The target was a bacterial GIY-YIG domain-containing protein, possibly a single domain of it: MSWKLYIIETKAGKLYTGITTNLTRRLQEHKNKKKGARFFYFSEPQSVVYVEDHISRSSASKREYEIKKMSRTEKMMLIKK

The starting binder was a nanobody (VHH): EVQLVESGGRLVRTGGSLRLSCAASGRGFRLIQMGWFRQAPGKEREVVAAILWRHDFSWHADFVKGRFTISRDNAKNTVYLQMNSLKPEDTAVYYCAALGYPESTGAQKAYWGQGTQVTVSS

Here is the predicted structure of the unmutated complex.
């Protein structure tokens, strides 16, 4: 079982970081209006712009914490590499 | 900045197969995703499939599950859509789309191709 760290960019340019064992399912859950957040695979209202693979939840969680402390500029440098 | 050229759309019979290609060209653009959309007459454009350009992750719309597969060849800057078990309902103009960051701005931008017609006959 592998973990994925992902970054989503909203239409407004905001960046959100998360982790999951099933990114496809997580994106489908975010599409559901009943769940609040609305994510689309390509553009509106939000796009997945970055993914990392991690062997464990612990590794993914540590990375999530590190990325959440980054400035927007630092996150964009990561996304564009 | 980036231009997208679709190819491969044609008339096919129900149950047939078809492969669409989309080549991306241009400079000053950091590519993040590519994808396929379609628009049938009188309907809204809808996402068919998308793929991250630098990561091994793709997704497909539920209405094409198991029948269509998106893939990419980064060396050729080309994305593909393999379409199997085609149905008359798949008749539409298929559009390639690219998402990324122009070097001139920090804002995410989407680019669209001209479209390629796919027609599935009974």
């Amino acid at each position: 079982m592998s973990w994925k760290l992902y970054i989503i960019e909203t239409k407004a340019g905001k960046l959100y970081t998360g982790i999951t064992t099933n990114l496809t399912r997580r994106l489908q859950e975010h599409k559901n209006k009943k769940k609040g957040a609305r994510f689309f695979y390509f553009s509106e209202p939000q796009s997945v712009v970055y993914v990392e693979d991690h062997i464990s939840r612990s590794s993914a969680s540590k990375r999530e914490y590190e990325i959440k402390k980054m400035s927007r500029t630092e996150k964009m440098m990561l996304i564009k590499k | 900045e980036v231009q997208l050229v679709e190819s491969g759309g044609r008339l096919v019979r129900t149950g047939g197969s078809l492969r669409l290609s989309c080549a991306a060209s241009g400079r000053g653009f950091r590519l993040i995703q590519m994808g396929w959309f379609r628009q049938a007459p009188g309907k809204e454009r809808e996402v068919v499939a998308a793929i991250l350009w630098r990561h091994d992750f793709s997704w497909h719309a539920d209405f094409v599950k198991g029948r269509f597969t998106i893939s990419r060849d980064n060396a050729k800057n080309t994305v593909y859509l393999q379409m199997n078990s085609l149905k008359p309902e798949d008749t539409a103009v298929y559009y390639c789309a690219a998402l990324g960051y122009p070097e001139s701005t920090g804002a995410q931008k989407a680019y669209w191709g001209q479209g390629t017609q796919v027609t599935v006959s009974s």

The starting site centred on the target strand carrying Val49, Tyr50 and Val51, with Phe42, Glu9 and the C-terminal residues from Met76 to Lys81 around it. Numbering is sequential along each chain, not by an antibody scheme. All structures and outcomes here came from computation rather than measurement. Each round mutated the best design so far, called the reference, and every mutation was in the binder.

## Round 1

Arginine 30 to threonine altered a CDR1 residue that lay against target Lys80 and hydrogen-bonded to the backbone of Lys80 and Lys81. The variant underperformed badly in silico and had no reliable pose. Threonine probably offered neither arginine's reach nor enough nonpolar surface to compensate.

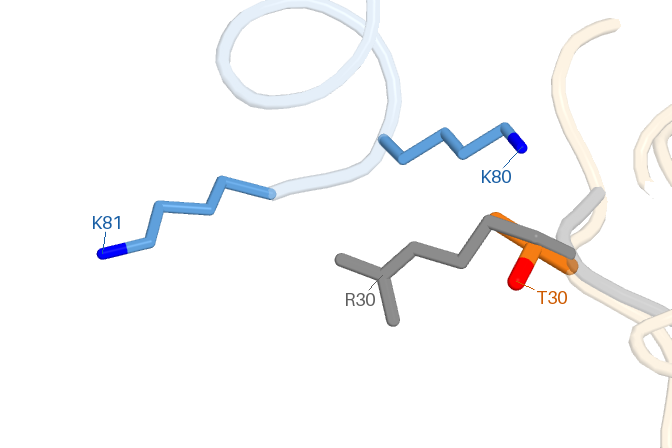
Arginine 30 to threonine on the reference pose, with the old side chain gray, the new one orange, and target Lys80 and Lys81 blue. Each close-up shows one of several predicted models, with close polar atoms joined by dashes; some don't hold up in repeat predictions, and the text doesn't count them.

## Round 2

Alanine 50 to phenylalanine enlarged a CDR2 residue touching target Phe42. It underperformed the reference, and its placement was uncertain. The ring may have lacked room in this arrangement of the interface.

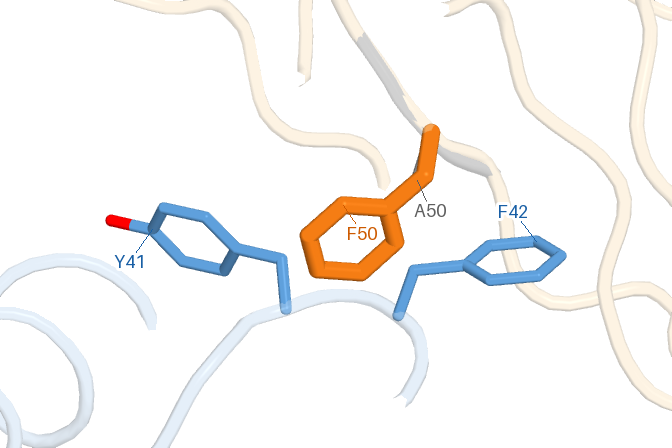
Alanine 50 to phenylalanine on the reference pose, beside target Tyr41 and Phe42.

## Round 3

Arginine 30 to threonine and alanine 50 to phenylalanine were combined, altering the contacts with target Lys80, Lys81 and Phe42. The pair underperformed, though less severely than Thr30 alone. No dependable pose was available to explain the difference.

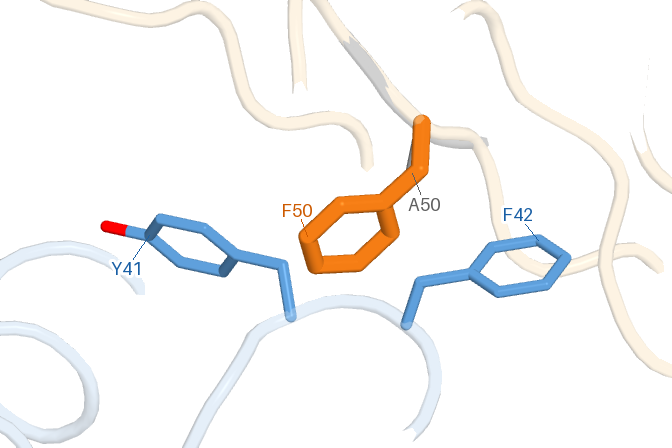
Alanine 50 to phenylalanine, one of the pair, on the reference pose near target Tyr41 and Phe42.

## Round 4

Methionine 34 to phenylalanine changed a CDR1 residue that only grazed target Phe42. The variant ran level with the reference and was not kept. Phe34 made no lasting target contact and binder Gln33 lost its packing against Phe42, apparently at little cost.

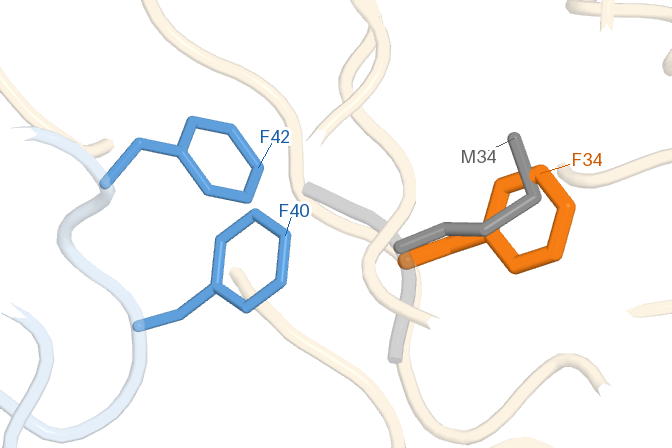
Methionine 34 to phenylalanine, with target Phe40 and Phe42.

## Round 5

Arginine 30 to serine again replaced the side chain that reached target Lys80 and Lys81. It underperformed by a wide margin and could not be placed reliably. As with threonine, a short hydroxyl side chain seemed a poor substitute.

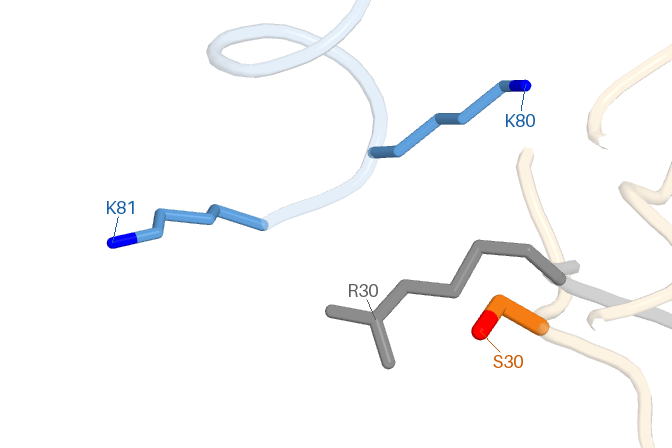
Arginine 30 to serine on the reference pose, near target Lys80 and Lys81.

## Round 6

Histidine 55 to aspartate removed a CDR2 ring that rested on target Tyr50 and Val51 and hydrogen-bonded to the Val51 backbone. The design underperformed in silico, with no trustworthy pose. A carboxylate was probably costly to bury against this largely nonpolar strand.

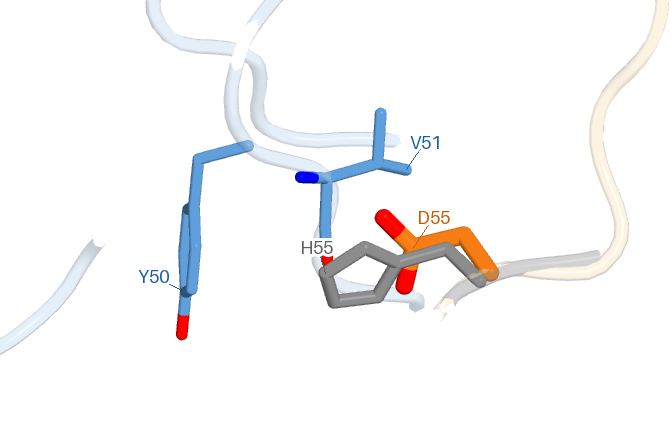
Histidine 55 to aspartate on the reference pose, by target Tyr50 and Val51.

## Round 7

Glutamine 33 to tyrosine changed a CDR1 residue that touched target Phe42 and hydrogen-bonded to the Val48 backbone. This variant underperformed. Its pose was unsettled, but a rigid ring likely could not reproduce the amide's bonding geometry.

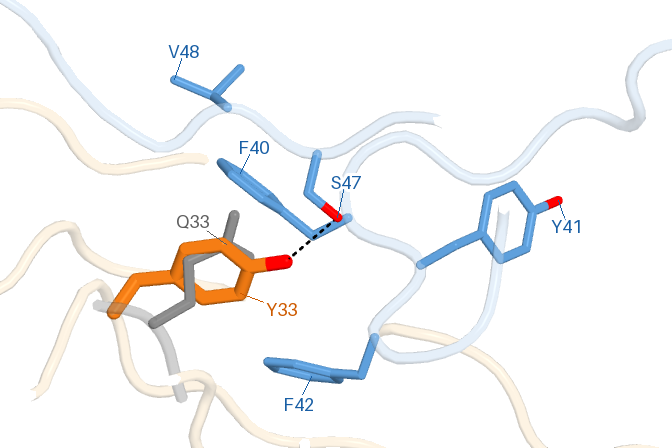
Glutamine 33 to tyrosine, with target Phe42, Ser47 and Val48.

## Round 8

Arginine 30 to isoleucine came with glutamine 108 to arginine. Arg30 had contacted target Lys80 and Lys81, while Gln108 in CDR3 had hydrogen-bonded to Glu9 and Ser47. Together they outperformed the reference in silico, and both were carried forward.

Ile30 still lay against target Lys80. Arg108 formed a salt bridge with Glu9 and hydrogen-bonded to its backbone. Elsewhere, binder Arg54 engaged target Lys80 and binder Phe57 reached Val51, while binder Tyr101 lost Ile79. The charge pair plausibly helped, but neither mutation was tested alone.

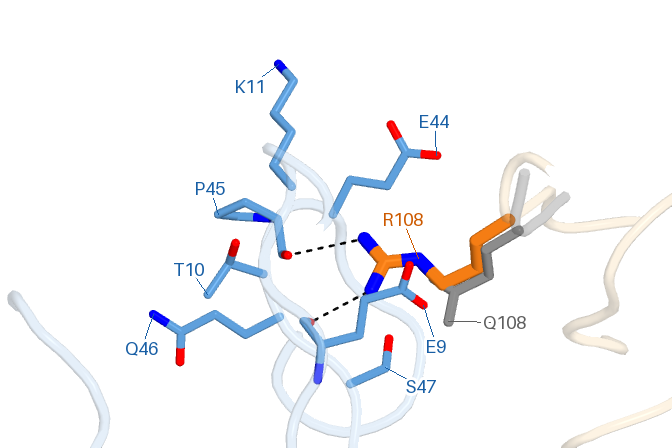
Glutamine 108 to arginine, with target Glu9, Glu44 and Ser47.

## Round 9

Alanine 50 to phenylalanine was tried in the new reference, where Ala50 lightly brushed target Tyr41 and Phe42. It underperformed heavily and yielded no convincing pose. This arrangement, too, seemed unable to accommodate the ring.

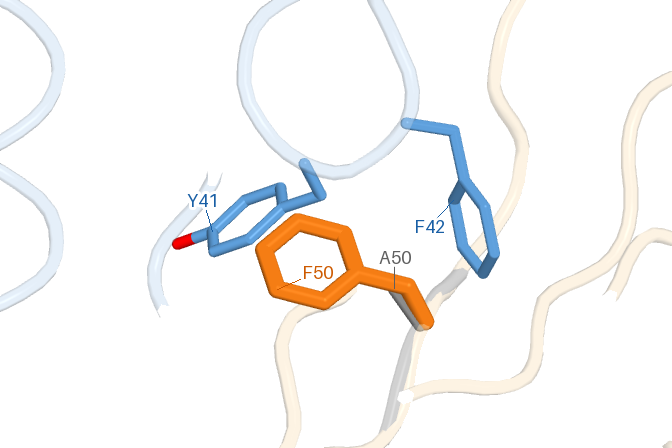
Alanine 50 to phenylalanine on the reference pose, facing target Tyr41 and Phe42.

## Round 10

Tyrosine 101 to leucine replaced a CDR3 residue that contacted target Glu9, Met76 and Lys80, with a hydrogen bond to Glu9. The leucine variant underperformed. It kept Met76 and Lys80 but lost Glu9, suggesting that tyrosine's reach and hydroxyl mattered beyond nonpolar packing.

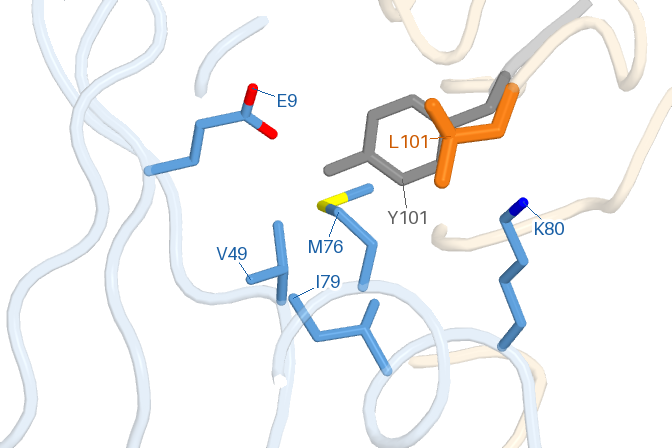
Tyrosine 101 to leucine, among target Glu9, Met76, Ile79 and Lys80.

## Round 11

Glutamine 33 to valine shortened the side chain that met target Phe42 and the Val48 backbone. The result underperformed severely, without a credible pose. Valine's side chain cannot hydrogen-bond, so this and the tyrosine result pointed to a need for a well-placed amide.

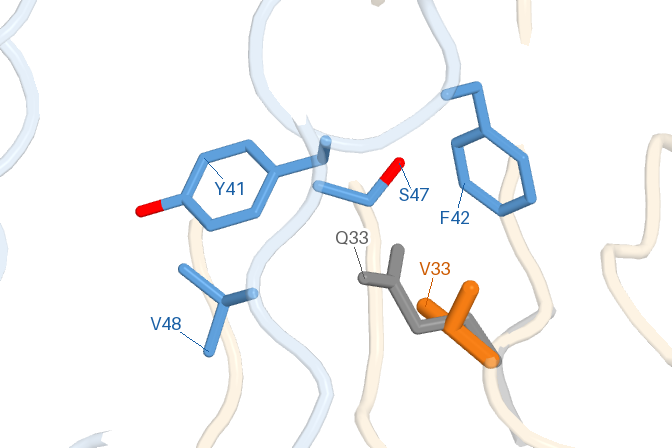
Glutamine 33 to valine on the reference pose, near target Phe42 and Val48.

## Round 12

Histidine 55 to leucine changed a residue that by now leaned only on target Tyr50. It underperformed in silico. Leu55 touched Val51 instead, and binder Tyr101 regained Ile79, but binder Arg54 lost its hold on Lys80. Histidine may have helped position its neighbour in the loop.

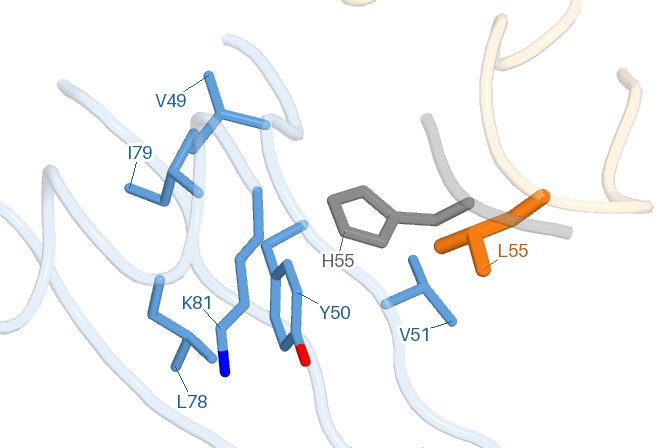
Histidine 55 to leucine, with target Tyr50, Val51 and Ile79.

## Round 13

Isoleucine 30 to valine trimmed the side chain resting on target Lys80. Performance was essentially unchanged, and Ile30 stayed. Val30 kept the contact, while binder Arg54 shifted its packing from Lys80 to Lys81 and binder Trp59 touched target Phe40. Either nonpolar residue apparently suited lysine's hydrocarbon stem.

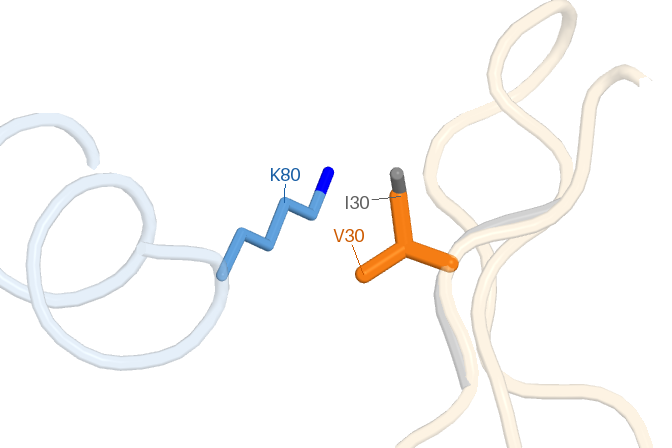
Isoleucine 30 to valine, beside target Lys80.

## Round 14

Phenylalanine 57 to leucine removed a CDR2 ring spanning target Lys4, Leu23, Leu27 and Val51. The mutation underperformed the reference. Leu57 retained only Leu23, binder His55 moved from Tyr50 to Val51 and Asp53, and binder Arg54 lost its packing against Lys80. Leucine was probably too small to cover the patch.

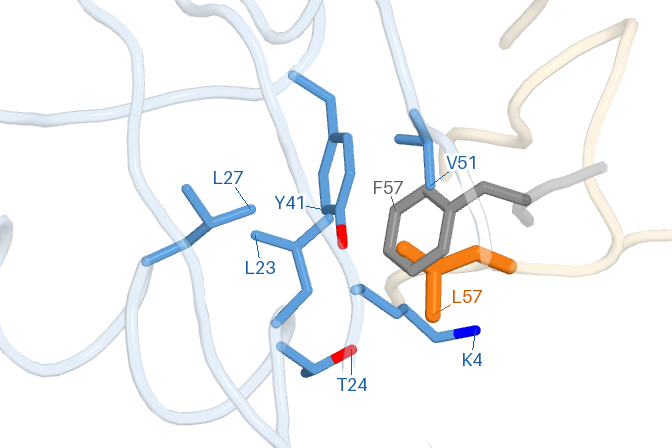
Phenylalanine 57 to leucine, with target Lys4, Leu23, Leu27 and Val51.

## Round 15

Arginine 54 to glutamine changed a CDR2 residue that lay along target Lys80 and hydrogen-bonded to its backbone. In silico, the variant underperformed. Gln54 touched only Lys81, likely because the shorter, neutral side chain could not maintain that bond.

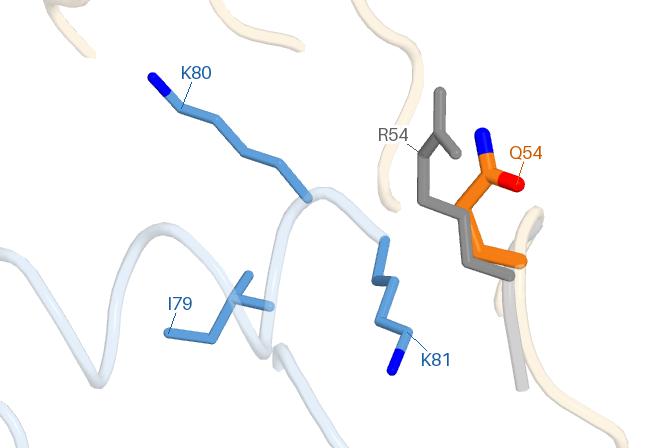
Arginine 54 to glutamine, with target Ile79, Lys80 and Lys81.

## Round 16

Leucine 99 to arginine replaced a CDR3 residue sitting against target Phe42. This design outperformed the reference and took its place. Arg99 preserved the packing and added a hydrogen bond to the Phe42 backbone. Its long stem seemingly stood in for leucine while its tip supplied the extra bond.

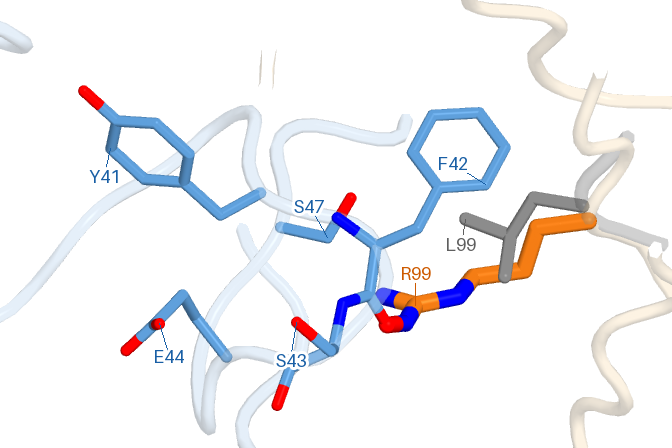
Leucine 99 to arginine, with target Phe42, Ser43 and Glu44.

## Round 17

Alanine 50 to phenylalanine was tried with Arg99 present and Ala50 only skimming target Phe42. It outperformed the reference in silico and was kept.

Phe50 nestled against target Leu27, Pro45, Gln46 and Val48. Binder Ile32, Phe37 and Val47 gained contacts with target Lys80, Gln46 and Lys31, respectively. Only Arg99 distinguished this design from the round 9 variant, so it may have allowed a shifted fit with room for the ring.

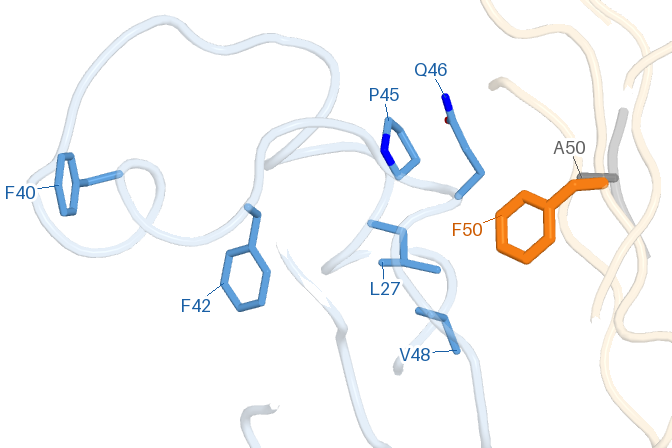
Alanine 50 to phenylalanine, among target Leu27, Pro45, Gln46 and Val48.

## The final design

The round 17 design was the best overall: EVQLVESGGRLVRTGGSLRLSCAASGRGFILIQMGWFRQAPGKEREVVAFILWRHDFSWHADFVKGRFTISRDNAKNTVYLQMNSLKPEDTAVYYCAARGYPESTGARKAYWGQGTQVTVSS

It carried Ile30, Phe50, Arg99 and Arg108, and far outperformed the start in silico, with moderate confidence in its predicted interface. In this model, Arg99 formed a salt bridge with target Glu44, and Phe42 was no longer among the contacts.

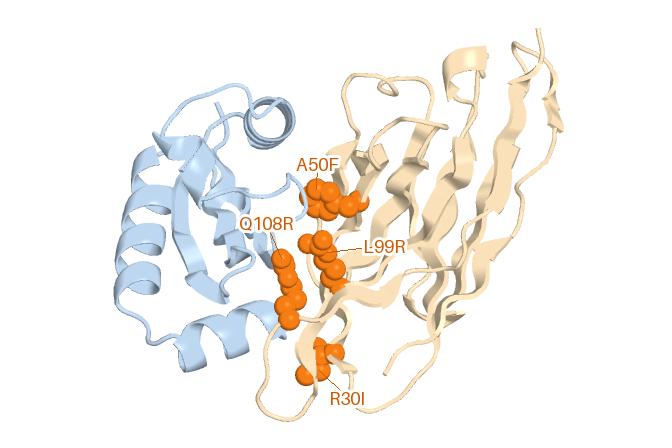
The final complex, with the target pale blue, the binder pale orange, and side chains differing from the start as orange spheres.

The predictions favored a nonpolar centre, with binder Phe50 and Phe57 covering target Leu23, Leu27, Pro45, Val48 and Val51. Binder Ile32, Leu52 and Trp59 added packing but were never varied. Around that centre, they favored side chains able to reach the target backbone (Gln33, Arg54 and His55) and partners for its acidic residues: Tyr101 and Arg108 for Glu9, and Arg99 for Glu44. With Arg108 present, isoleucine or valine served at position 30.

The predictions disfavored small polar residues at 30, tyrosine or valine at 33, glutamine at 54, aspartate at 55, and leucine in place of the rings at 55, 57 and 101. They favored phenylalanine at 50 only alongside arginine at 99.